# Reviewing a nanobody against bacterial ribosomal protein uL18

A serine on an exposed strand is the most distinctive residue of this site on uL18, a protein of the bacterial large ribosomal subunit. The starting nanobody hydrogen-bonds to it from both CDR2 and CDR3.

Target sequence: MLSRNEKRKKIHRRIRKKISGTKERPRLSVYRSNGEIYGQVIDDVQGHTLLSVSSRTMKELKGTKTEKSKEVGKSLGKMAADKGITSVVFDRGGYLYHGRVKAFAEGAREGGLQF

Starting nanobody: QVQLVESGGGLVQAGGSLRLSCAASGRTSDILIMGWFRQAPGKEREIVGAINWIFRTTYYADSVRGRVTISRDYAQNTVYLQMNSLKPEDTAVYYCAAIDKTVVAVVADESHYAYWGQGTQVTVSS

Computed backbone of the complex, before any changes:
Amino acid sequence: MLSRNEKRKKIHRRIRKKISGTKERPRLSVYRSNGEIYGQVIDDVQGHTLLSVSSRTMKELKGTKTEKSKEVGKSLGKMAADKGITSVVFDRGGYLYHGRVKAFAEGAREGGLQF
Amino acid sequence: QVQLVESGGGLVQAGGSLRLSCAASGRTSDILIMGWFRQAPGKEREIVGAINWIFRTTYYADSVRGRVTISRDYAQNTVYLQMNSLKPEDTAVYYCAAIDKTVVAVVADESHYAYWGQGTQVTVSS
């Protein structure tokens, strides 16, 4: 029997067969632990991670984990826009699109990312 | 705080290989990205590559692409820089650096790295 994390990784491998980031439209990928949310922006053609984001350093944020995830996404979107990155392909990392993952994605859109 | 100690530098002939190590200690659970930089005599310090602590994805500068590999030993909080096909222009002091507190990190931006090692000399003879 596969663990929850092994099942997620299996789903993520299937997603990755269909999703790849480029310089013009990098891949926005998410990882979610019990207490934190992480993201990265990747040019898969060059194998470059361009941006990385973590909720771990946002200790001043108040609210639920979902509310914090939205702010993390928004911060990422703003930095991406500052670096000229506006269009991405969203990779939900093998997670369902709800809760913290959805909030992160919505925040990233509010910050300026299109996907 | 995080402390970084590089090792593995030395003299090597052109075409050879060398593996640098960076041991991290202190509050290593806060590390987001570990990077390798180098500074050749008379030149600006430049990124060589980096590894994301969570995703394990990497970045490599164009000048070294295909010749270096960054890996991590989770058990010892150690990051390695394997350098192959070394050239005289790779001669430099190599620095390990870490990003720990930036919410959104620009991987190739030196100003985002808060902790730095003392450096290890790599000399490639022709």

All structures and outcomes here come from computation, and none has been tested experimentally. Numbering runs sequentially along each chain, without an antibody scheme.

That serine is the target's S52. The binder's CDR3 pairs with its strand and reaches the helix carrying target M79 and K83, while CDR2 lies against target Y31, Y38, Q40 and H48. Each step mutates the template, the best design so far.

## Step 1: A to E at position 105

This CDR3 mutation scores below the template. Binder A105 pairs backbone to backbone with target S52, whereas the glutamate variant cannot be placed reliably. A longer, charged side chain may fit poorly against the strand.

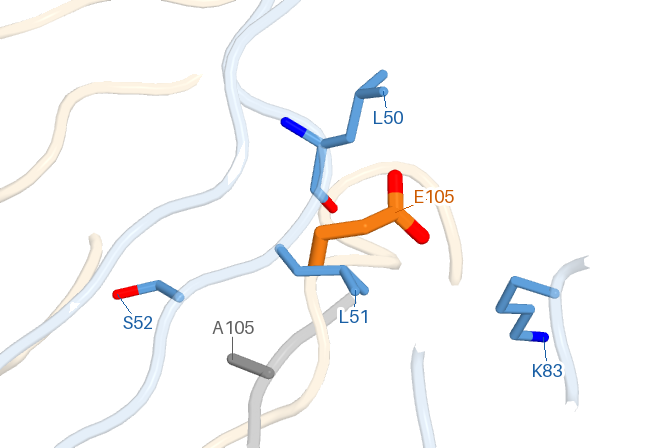
A to E at position 105, overlaid on the earlier pose, with the old side chain gray, the new one orange and target L50, L51, S52 and K83 blue. The close-ups each come from a single predicted structure, whose polar contacts are dashed; some don't hold up in repeat predictions, and the text doesn't count them.

## Step 2: V to L at position 104

Predicted affinity decreases. Binder V104 in CDR3 nestles among target V53, S75, L76 and M79, between strand and helix. Leucine is also hydrophobic but leaves the pose uncertain, suggesting a pocket with little spare depth.

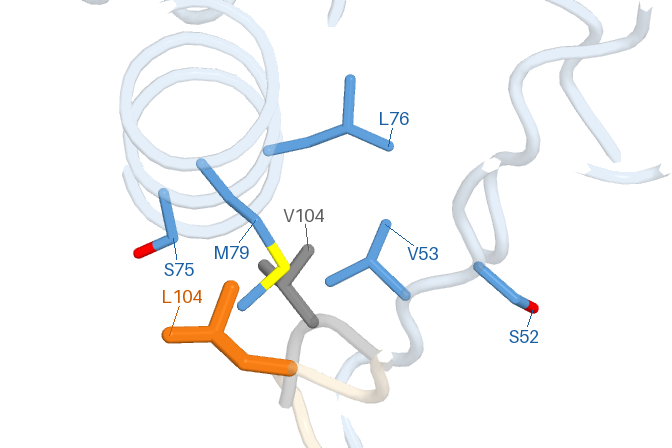
V to L at position 104, with target V53, S75, L76 and M79.

## Step 3: D to P at position 30

The variant is inferior by the score. Binder D30 only grazes target R56, yet with proline no dependable binding mode emerges. Lost negative charge or a stiffened CDR1 could be responsible; so faint a contact cannot settle which.

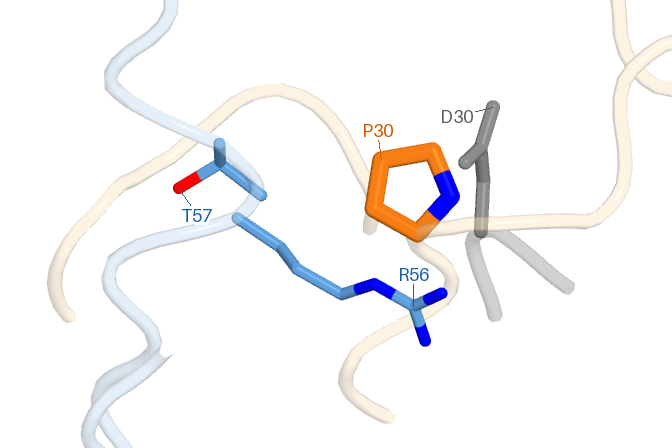
D to P at position 30, near target R56 and T57.

## Step 4: N to Q at position 52

This mutation is predicted to diminish binding. Binder N52 in CDR2 hydrogen-bonds to target S52. Glutamine keeps the amide, but the complex becomes uncertain, perhaps because its extra carbon pushes that group out of position.

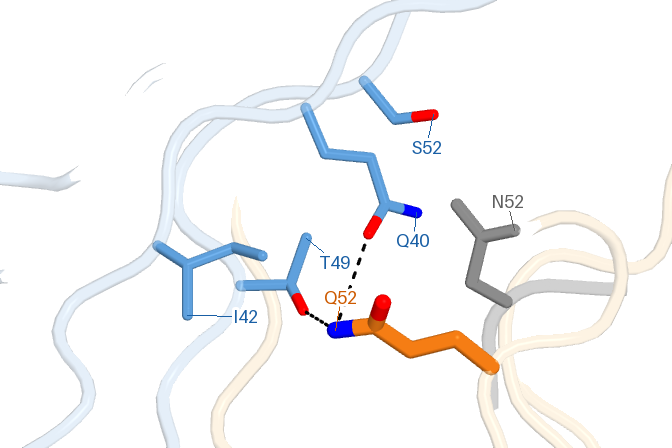
N to Q at position 52, with target Q40, T49 and S52.

## Step 5: I to R at position 54

The arginine variant is less likely to bind, by the model. Binder I54 in CDR2 rests against target Y31 and Y38, and its replacement yields no trustworthy pose. A positive charge may be unwelcome with target R56 nearby.

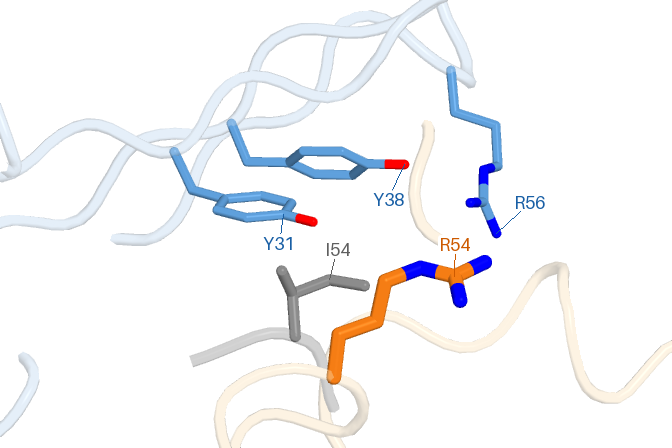
I to R at position 54, overlaid on the earlier pose beside target Y31, Y38 and R56.

## Step 6: T to S at position 102

Predicted affinity increases, and this variant becomes the template. Binder T102 in CDR3 merely brushes target T57, while S102 makes a backbone hydrogen bond to it. Removing a methyl group may let the loop settle. Elsewhere, the binder's own T57 trades its hydrogen bond to target T49 for packing.

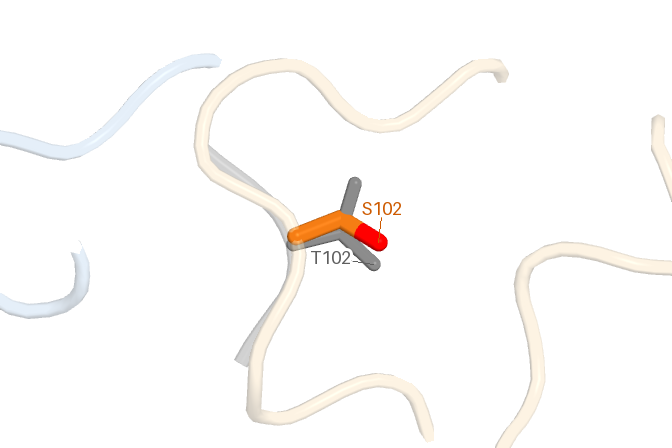
T to S at position 102, with no target residue close enough to draw.

## Step 7: I to F at position 54

The score is essentially unchanged, so isoleucine stays. Binder F54 keeps target Y38 but leaves Y31, and neighbouring F55 loses target V30 and G39. Binder D109 gains a salt bridge to target K83, possibly compensating. This position appears to tolerate a larger hydrophobic group.

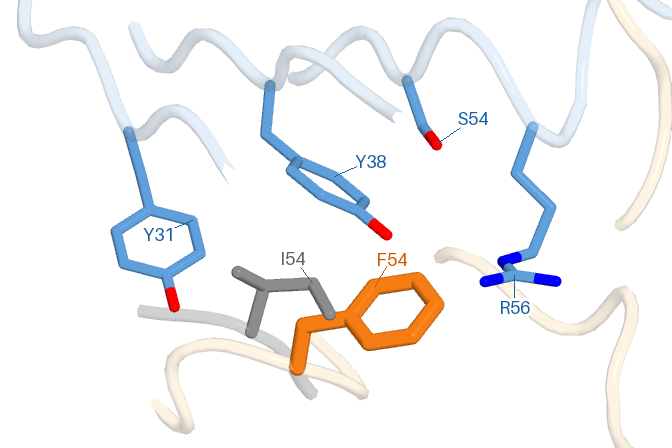
I to F at position 54, with target Y31 and Y38.

## Step 8: Y to L at position 59

The variant scores far below the template. Binder Y59 in CDR2 lies against target H48, and with leucine the model finds no convincing arrangement. The histidine probably favors a flat aromatic partner.

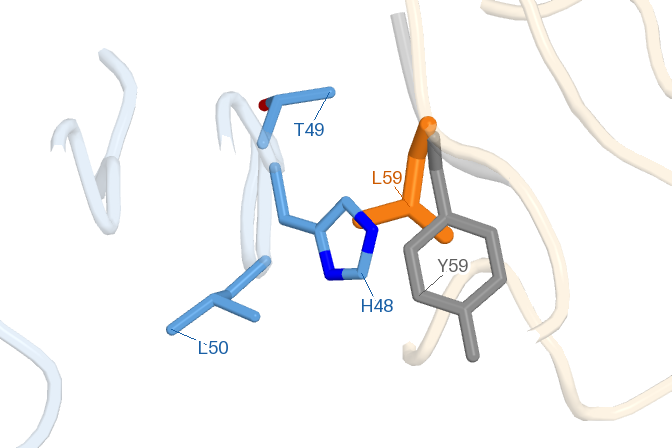
Y to L at position 59, overlaid on the earlier pose near target H48, T49 and L50.

## Step 9: V to I at position 107

Predicted affinity decreases sharply. Binder V107 in CDR3 contacts target T49 and L50 and pairs with the L50 backbone. Isoleucine adds just one carbon, yet the pose becomes unreliable, hinting at a tight fit along the strand.

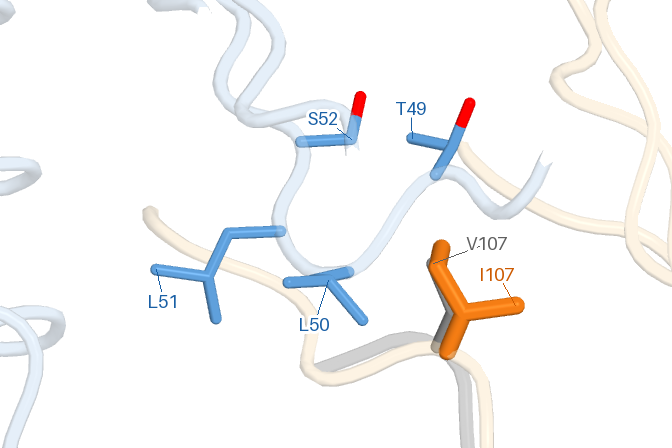
V to I at position 107, along target T49, L50, L51 and S52.

## Step 10: N to Y at position 52

This variant is far inferior by the score. Tyrosine replaces the binder amide that bonds to target S52, and no credible complex results. Together with glutamine, it suggests that this position lacks room for longer side chains.

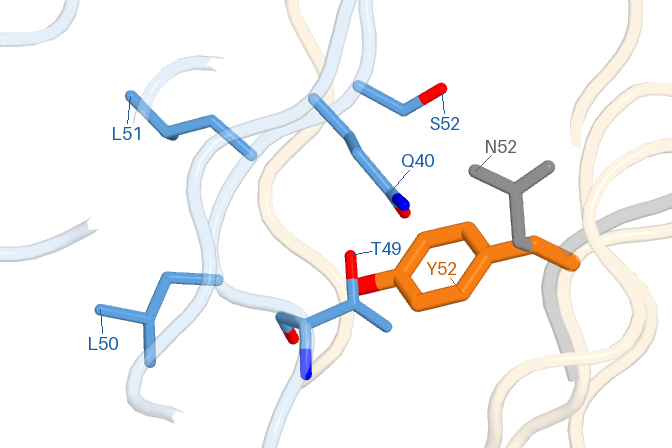
N to Y at position 52, overlaid on the earlier pose near target Q40, T49 and S52.

## Step 11: A to W at position 105

Tryptophan makes the nanobody much less likely to bind, by the model. As with glutamate, the pose is no longer secure. Bulk here plausibly prevents the binder's backbone from approaching target S52 closely enough to pair.

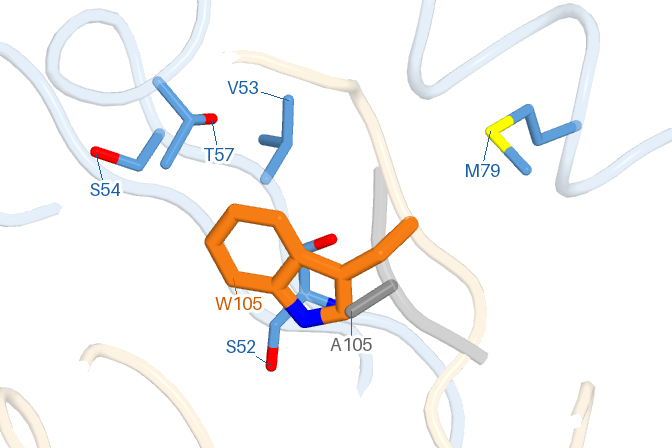
A to W at position 105, beside target S52, V53 and S54.

## Step 12: I to V at position 33

This CDR1 mutation is predicted to boost binding greatly and joins S102 in the template. Both isoleucine and valine scarcely reach target S52. However, binder N52 gains hydrogen bonds to target Q40 and T49 and also presses against T49. The benefit therefore looks indirect, with the smaller valine perhaps giving N52 room to reposition.

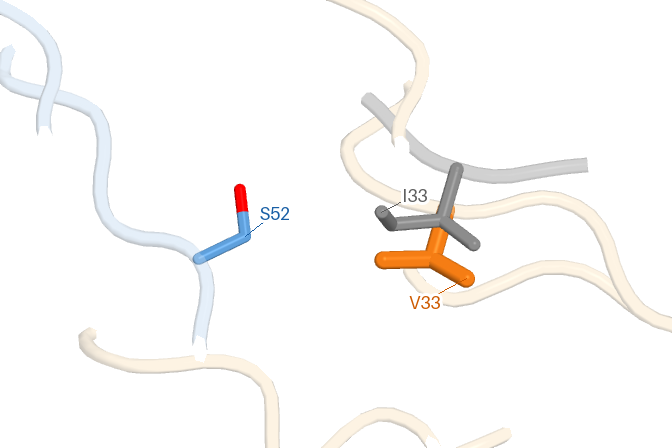
I to V at position 33, near target S52.

## Step 13: D to N at position 109

Predicted affinity decreases steeply. In this template, binder D109 in CDR3 forms a salt bridge with target K83. Asparagine, similar in shape but neutral, holds no lasting contact, which points to charge as the cause. Binder N52 also loses target T49, and binder T57 loses target I42.

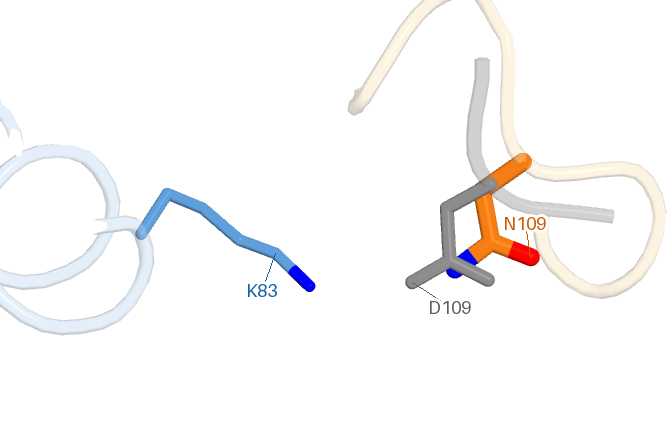
D to N at position 109, with target K83.

## Step 14: A to G at position 105

Glycine scores far below the template. The backbone bond to target S52 survives, but alanine's packing against it disappears. Binder N52 loses its bonds to target Q40 and T49, and binder L32 leaves target S54. New contacts from binder F55 and K101 apparently cannot compensate. Alanine seems to fill the space without crowding it.

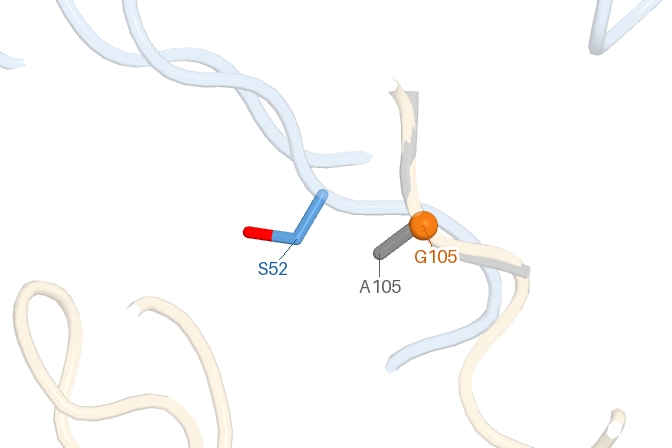
A to G at position 105, against target S52.

## Step 15: T to L at position 58

This CDR2 mutation is predicted to diminish binding greatly. Binder L58 retains the backbone pairing that threonine makes with target T49, so the contacts do not explain the drop.

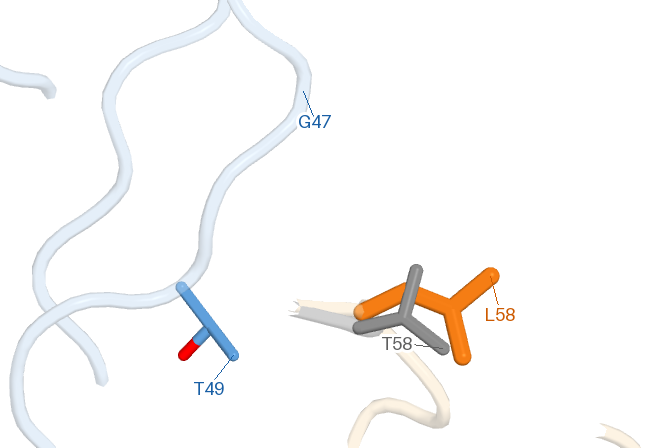
T to L at position 58, near target G47 and T49.

## The resulting design

The best design carries T to S at position 102 and I to V at position 33. It scores far above the start, with a confidently modelled interface.

Final nanobody: QVQLVESGGGLVQAGGSLRLSCAASGRTSDILVMGWFRQAPGKEREIVGAINWIFRTTYYADSVRGRVTISRDYAQNTVYLQMNSLKPEDTAVYYCAAIDKSVVAVVADESHYAYWGQGTQVTVSS

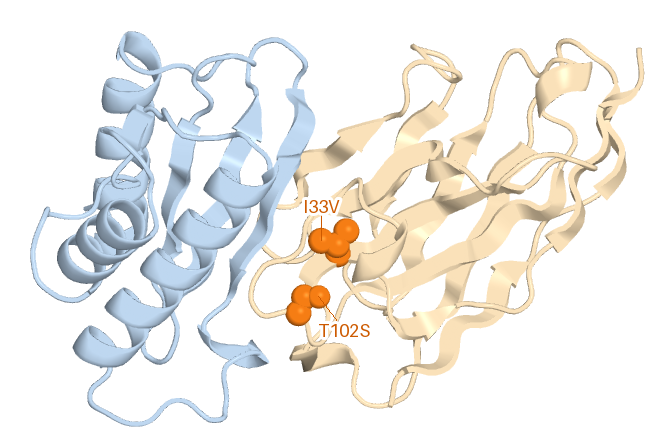
The final complex, with the target pale blue, the binder pale orange and the mutated side chains as orange spheres.

## What the predictions favor

The predictions favor backbone pairing along target T49 to S52, supplied by binder T58, A105 and V107. Side chains here need a close fit: alanine at 105, valine at 107, and valine at 104 in the neighbouring pocket. Binder V106, never varied, covers target L51 and M79.

In CDR2, they favor asparagine at 52 among target Q40, T49 and S52, and tyrosine at 59 against target H48. Target Y38 suits a hydrophobic residue at binder position 54, beside the broadly contacting but untested F55. Acidic residues suit the edges, where binder D109 meets target K83 and binder D30 now pairs with target R56 and K59.

Both predicted gains come from removing a methyl group at the margins, at binder positions 33 and 102. The model argues against enlarging 52, 104, 105 or 107, neutralizing 109, and introducing proline at 30, arginine at 54, leucine at 58 or 59, or glycine at 105.